Substitutions in a minibinder against a sucrose phosphatase-like protein

The target was a sucrose phosphatase-like domain-containing protein from Verrucomicrobiae.

Target sequence: MNLAFDIDDTITAKPDLFAGLSSALGVKKVLIVSSRGNSEESRRLTLAELENYGIRHSGLYLLEDGQEARNRCPHLDLNWYKKYLWQKVEICQREKIDVVFEDDEKVIALFHRFAPEILVMQVRQGRGDRP

Starting binder sequence: SEEEEERPERIARLLMRLKRRVSRGGLGPDDKKELAAILKRAIERVRRRIASGELSPAYARYIEAMESLVEEIEAKL

The predicted pose of the binder on its target:
């Protein structure tokens, strides 16, 4: 049983809920998959924040920015920003994620289109407020 | 076809584990309300996608499991 959580406007909106879900009996893998910067400092600060929230996790994926990362996206019809976000779908499929918690409608639409087998749970708080 | 049925059943078992967490009182009332709201949105999306043909009817098992979990949450509020 494998879960993936977004951070901003997902974990941060209801940290106690996601801490509880991360420790639920029979949850074997909890991946954190986030569009925060992927620098060493961003990773260190993000890991500290997850620890402060009490999130029990199996690993942290920070999305890679830039042209080379976007070139790995096989979907040529996606715009520049959606090619970047598509990395969340690729990671979750490769890692055999069953359920994703997400706030961003653009990300949810990518999961519906490219990974219909993954159950997406929308956290209400990110209703198009993000660019 | 059997692979399609296995996937919904595996996810339904995941949802039943969450039901057990809720039943044991590990979540506060505001967290229970938020989880119920999240599940209701997911139920509606799965229903629409089955009706449109985007998902096979085998995914109705997700709806059943999520409805059972919502009922449990709301009974405990």

All structures and outcomes here were computed predictions about the interface, and none was checked by experiment.

Round 1 changed Ile38 to Tyr in the binder's second helix, where the isoleucine lay against the target's Phe101, Met121, Gln122 and Val123. The variant scored below the starting design, which remained the baseline, the best design so far. The tyrosine reached target Leu17 but left Gln122, and binder Arg45 lost its salt bridge to target Glu105. The ring was probably too bulky for this mostly nonpolar patch.

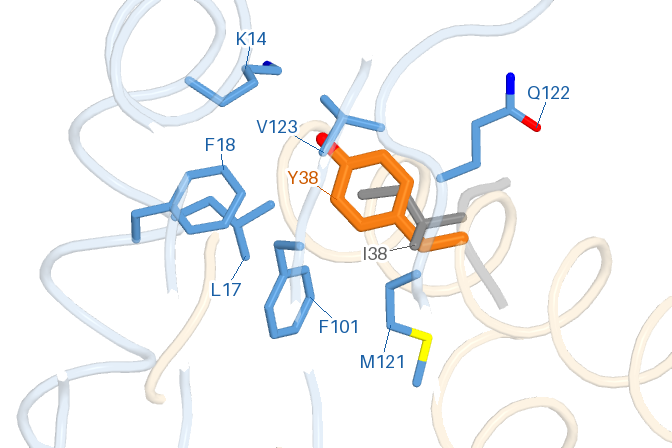
Ile38 to Tyr near target Leu17, Phe101, Met121 and Val123, with the old side chain gray, the new one orange and target residues blue. Throughout, dashed lines are the polar contacts of just the one model drawn; some don't hold up in repeat predictions, and the text doesn't count them.

Round 2 combined Leu35 to Trp, in the second helix, with Met66 to Arg, in the third. The leucine had grazed target Leu17, and the methionine had rested on target Leu119. The pair scored far below the baseline and was discarded. The binder could no longer be placed reliably. Either the large ring or a charge beside a nonpolar residue could have been responsible.

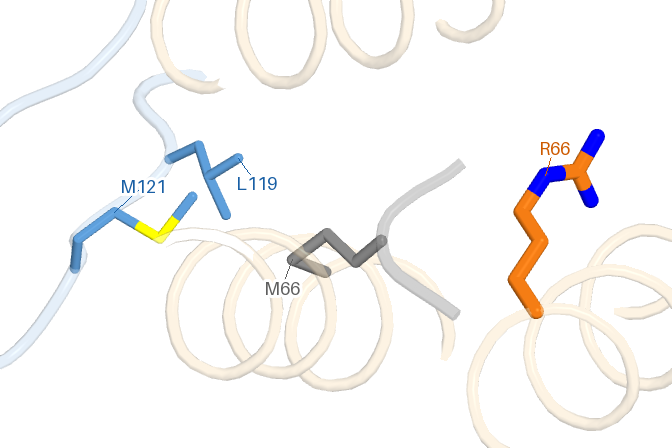
Met66 to Arg near target Leu119 and Met121, with the variant overlaid on the baseline pose.

Round 3 changed Leu14 to Tyr in the first helix and Ala42 to Arg in the second. The leucine had contacted target Met1, while the alanine just reached target Val120 and Met121. This variant fell far below the baseline, with no dependable binding arrangement. Both substitutions put larger, more polar groups against nonpolar surface, a plausible cause, though their effects could not be separated.

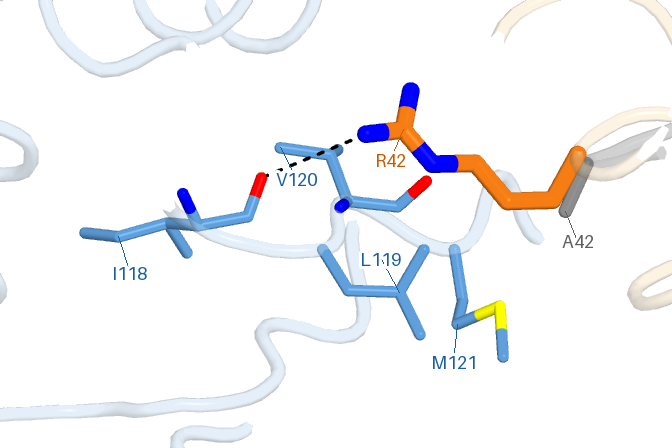
Ala42 to Arg near target Leu119, Val120 and Met121.

Round 4 changed Asp31 to Ile in the second helix. The aspartate had touched target Asp16 and Leu17, placing two negative charges close together. The result scored below the baseline. Isoleucine kept both contacts, but binder Leu27 came away from target Leu17. Removing the like charge apparently did not make up for disturbing the neighboring packing.

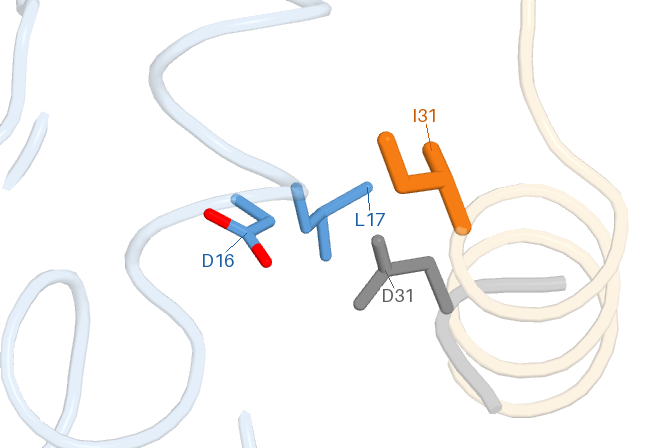
Asp31 to Ile beside target Asp16 and Leu17.

Round 5 tried Leu55 to Ile, in a binder loop that brushed target Pro116. It scored about level with the baseline and was not kept. Isoleucine made the same glancing contact, and binder Tyr59 settled against target Glu117. So peripheral a position probably distinguished little between two similar side chains.

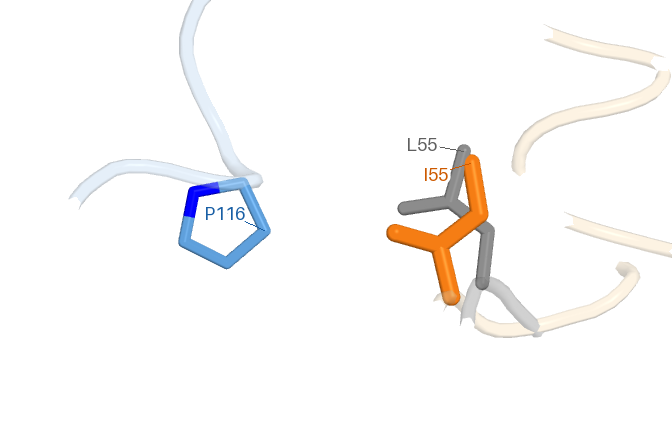
Leu55 to Ile beside target Pro116.

Round 6 changed Arg49 to Val in the second helix. The arginine had leaned on target His112 and hydrogen-bonded to its backbone. Valine scored below the baseline. It still touched the histidine, but its side chain could not donate a hydrogen bond, which likely explained the drop.

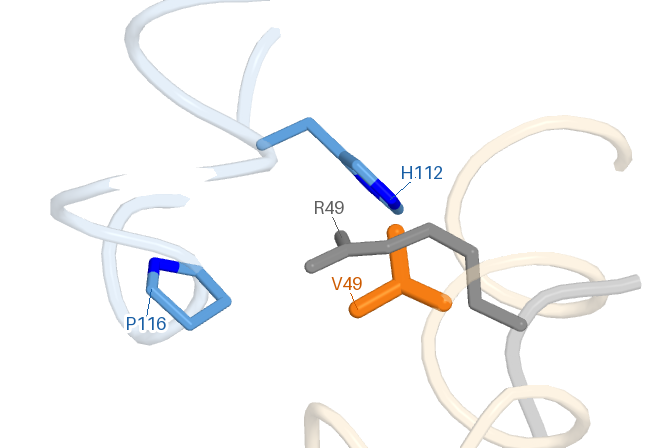
Arg49 to Val near target His112 and Pro116.

Round 7 changed Asp31 to Gly, again at the position facing target Asp16 and Leu17. The design came in below the baseline. Glycine only skimmed Leu17, and binder Glu34 left that residue while gaining a salt bridge to target Lys14. With round 4, this suggested that the aspartate contributed more than its like-charge neighbor cost it.

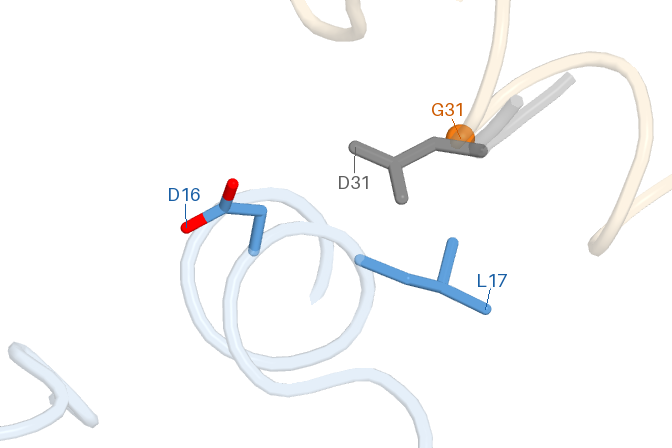
Asp31 to Gly beside target Asp16 and Leu17.

Round 8 tried Ile38 to Val, where the isoleucine met target Phe101, Met121, Gln122 and Val123. It scored far below the baseline, and no convincing pose emerged. Since valine is only one carbon smaller, and the larger tyrosine had also lost ground, this patch seemed to demand a close fit in size and shape.

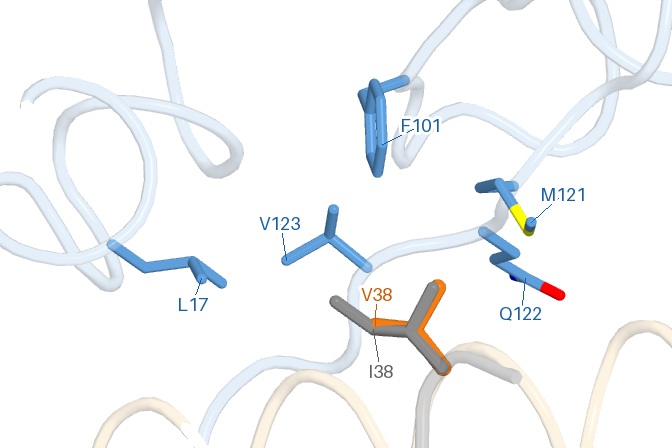
Ile38 to Val near target Phe101, Met121, Gln122 and Val123.

Round 9 changed Pro8 to Glu in the first helix, at a position with no consistent target contact. The variant landed far below the baseline, its placement on the target uncertain. The contacts did not explain this result.

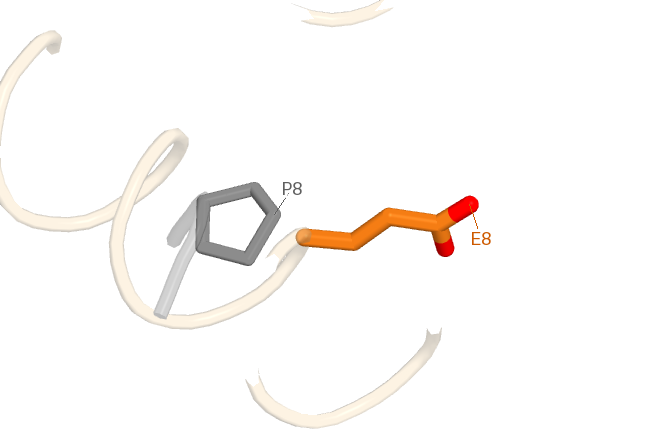
Pro8 to Glu, with no target residue near enough to draw.

Round 10 changed Leu27 to Glu in the loop between the first two helices, where leucine had rested against target Leu17. This scored far below the baseline and left no reliable pose. A carboxylate is costly to remove from water, so it was probably a poor partner for the target's leucine.

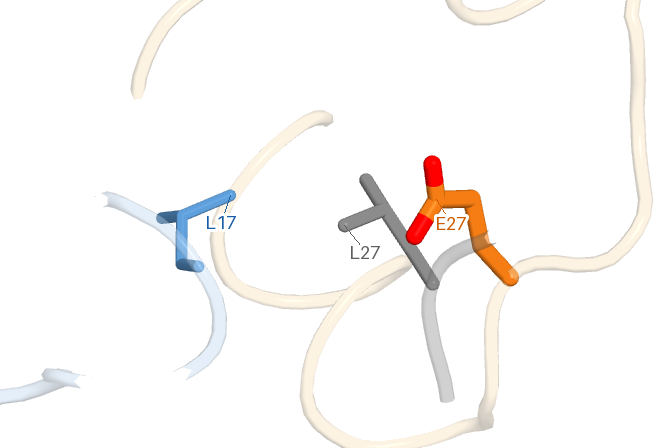
Leu27 to Glu beside target Leu17, with the variant overlaid on the baseline pose.

Round 11 tried Leu35 to Gln, replacing a side chain in light contact with target Leu17. The design scored far below the baseline and found no settled position on the target. Leucine's compact, nonpolar shape may have mattered more than its slight contact implied, perhaps by supporting the binder's own core.

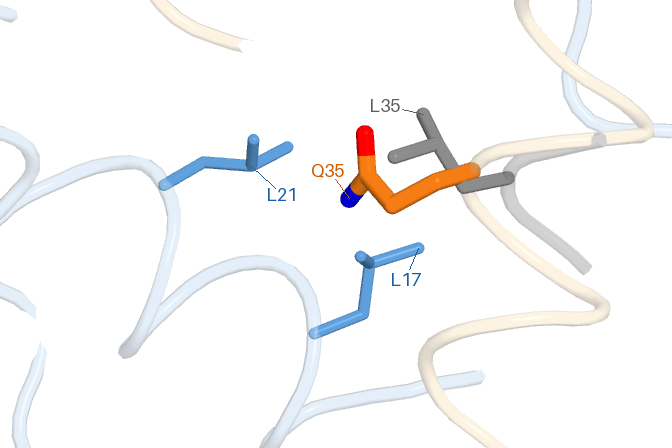
Leu35 to Gln near target Leu17 and Leu21, with the variant overlaid on the baseline pose.

Round 12 changed Glu34 to Leu in the second helix, where glutamate had lain against target Lys14 and Leu17. It scored above the baseline and was carried forward. Leucine kept both contacts, although binder Arg10 lost its salt bridge to target Asp98. A nonpolar side chain likely suited the target's leucine and the hydrocarbon stem of its lysine better.

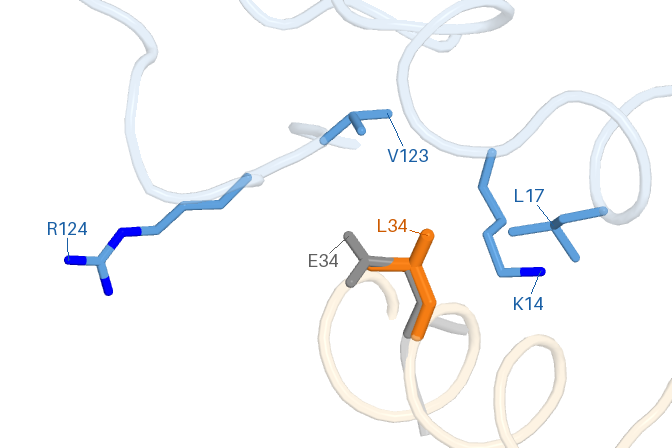
Glu34 to Leu near target Lys14 and Leu17.

Round 13 changed Leu27 to Phe, at the loop contact with target Leu17. The variant scored far above the baseline and replaced it. The ring covered both Leu17 and Gly20 of the target. Elsewhere, binder Arg10 regained its salt bridge to target Asp98, binder Ile11 reached target Met1, and binder Arg7 gained contact with Asp98 while losing a hydrogen bond to the backbone of target Glu117. Glycine leaves open space on a helix surface, and filling it with a flat ring probably helped seat the whole binder.

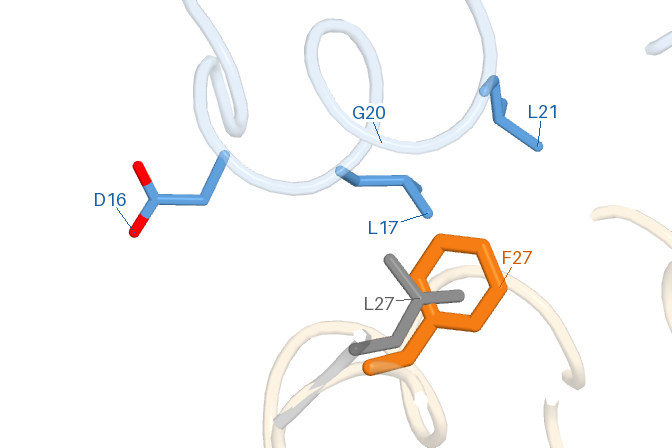
Leu27 to Phe near target Leu17, Gly20 and Leu21.

Round 14 tried Arg45 to Phe in the second helix. On the target, the arginine had formed a salt bridge with Glu105, hydrogen-bonded to Gln122 and touched His112. The substitution scored far below the baseline, with no trustworthy pose. Phenylalanine could supply neither the charge nor the hydrogen bond, the likely reason.

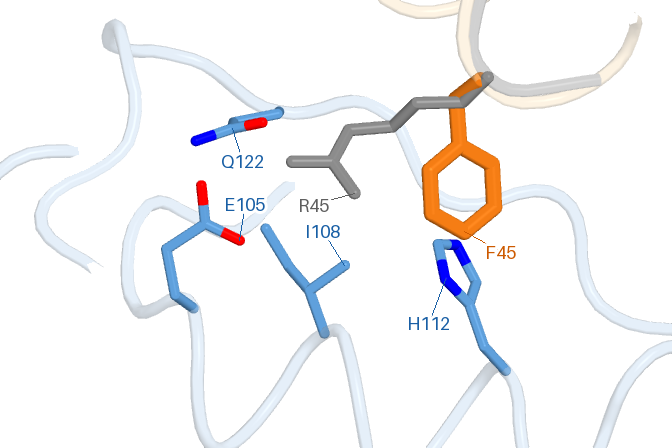
Arg45 to Phe near target Glu105, His112 and Gln122, with the variant overlaid on the baseline pose.

Round 15 changed Tyr59 to Trp in the third helix, where tyrosine had just reached target Glu117. The result was far below the baseline. Tryptophan made no lasting contact and the binder shifted, separating its Arg17, Arg21 and Arg41 from target Leu25, Gly20 and Arg124, respectively. The larger ring may not have fitted the earlier arrangement.

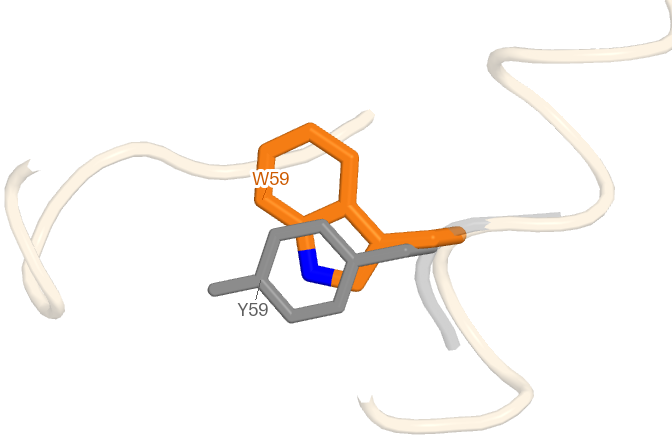
Tyr59 to Trp, with the old binder overlaid on the new pose and no target residue near enough to draw.

Round 16 paired Arg17 to Asn, in the first helix, with Arg41 to Gln, in the second. Arg17 had contacted target Leu25 and Gly26, while Arg41 had touched target Gln122 and Arg124 and hydrogen-bonded to the backbone of target Val123. Together they scored above the baseline, and both were kept. Asn17 stayed against Leu25 and hydrogen-bonded to its backbone, whereas Gln41 retained only the Arg124 contact. The new bond or reduced repulsion from target Arg124 could have helped, but neither substitution was tested alone.

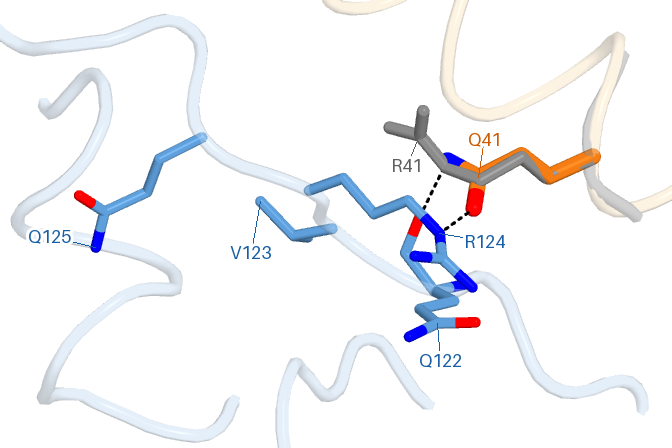
Arg41 to Gln near target Gln122, Val123 and Arg124.

Round 17 changed Arg21 to Met in the first helix. The arginine had lain on target Gly20 and hydrogen-bonded to its backbone. The variant scored roughly even with the baseline, so arginine stayed. Methionine touched target Ala24 instead, perhaps trading a polar contact for a nonpolar one of similar worth.

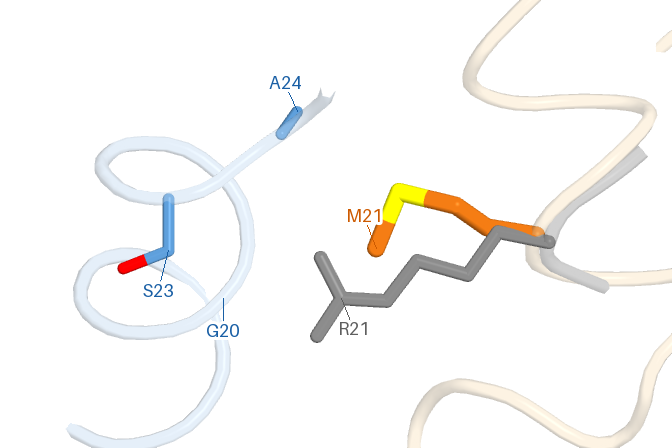
Arg21 to Met near target Gly20, Ser23 and Ala24.

Round 18 tried Arg7 to Tyr in the first helix, where arginine had touched target Asp98 and Glu117 and formed a salt bridge with the former. Tyrosine scored below the baseline. It stayed against Asp98 and hydrogen-bonded to the backbones of both residues, but these bonds apparently could not replace a positive charge between two acidic side chains.

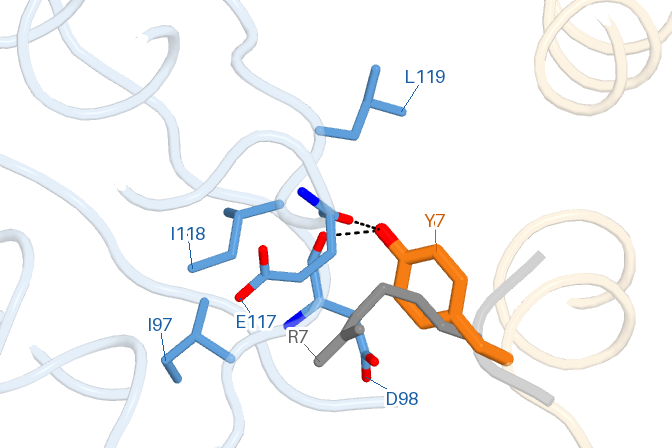
Arg7 to Tyr near target Asp98 and Glu117.

The best design overall came from round 16 and carried Arg17 to Asn, Leu27 to Phe, Glu34 to Leu and Arg41 to Gln. It scored far above the starting design, and its interface was predicted with confidence.

Final binder sequence: SEEEEERPERIARLLMNLKRRVSRGGFGPDDKKLLAAILKQAIERVRRRIASGELSPAYARYIEAMESLVEEIEAKL

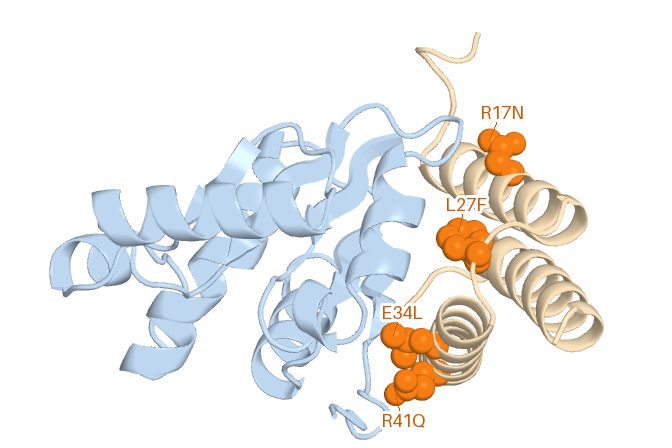
The final complex, with the target pale blue, the binder pale orange and the side chains that differ from the start as orange spheres.

The predictions favored a binder that covered the target's nonpolar surface with well-fitted nonpolar side chains. Around target Leu17 and Gly20, that meant an aromatic ring at binder position 27 and leucines at 34 and 35. Against target Phe101, Met121 and Val123, it meant isoleucine at 38. Binder Ile11, Leu14, Leu18, Leu39 and Tyr62 extended this packing, though none was varied alone.

Around that surface, the predictions favored charged and polar partners: binder Arg7 for target Asp98, Arg45 for target Glu105 and Gln122, and Arg49 for the backbone of target His112. Binder Asn17 and Gln41 were favored as a pair, while positions 21 and 55 tolerated the alternatives tried. The changes to avoid in the binder were resizing Ile38, placing an acid at 27 or an amide at 35, removing the arginines at 7, 45 or 49, and enlarging Tyr59. Its Asp31 and Pro8 were also predicted to be better left alone, although one sat beside a like charge and the other made no steady contact with the target.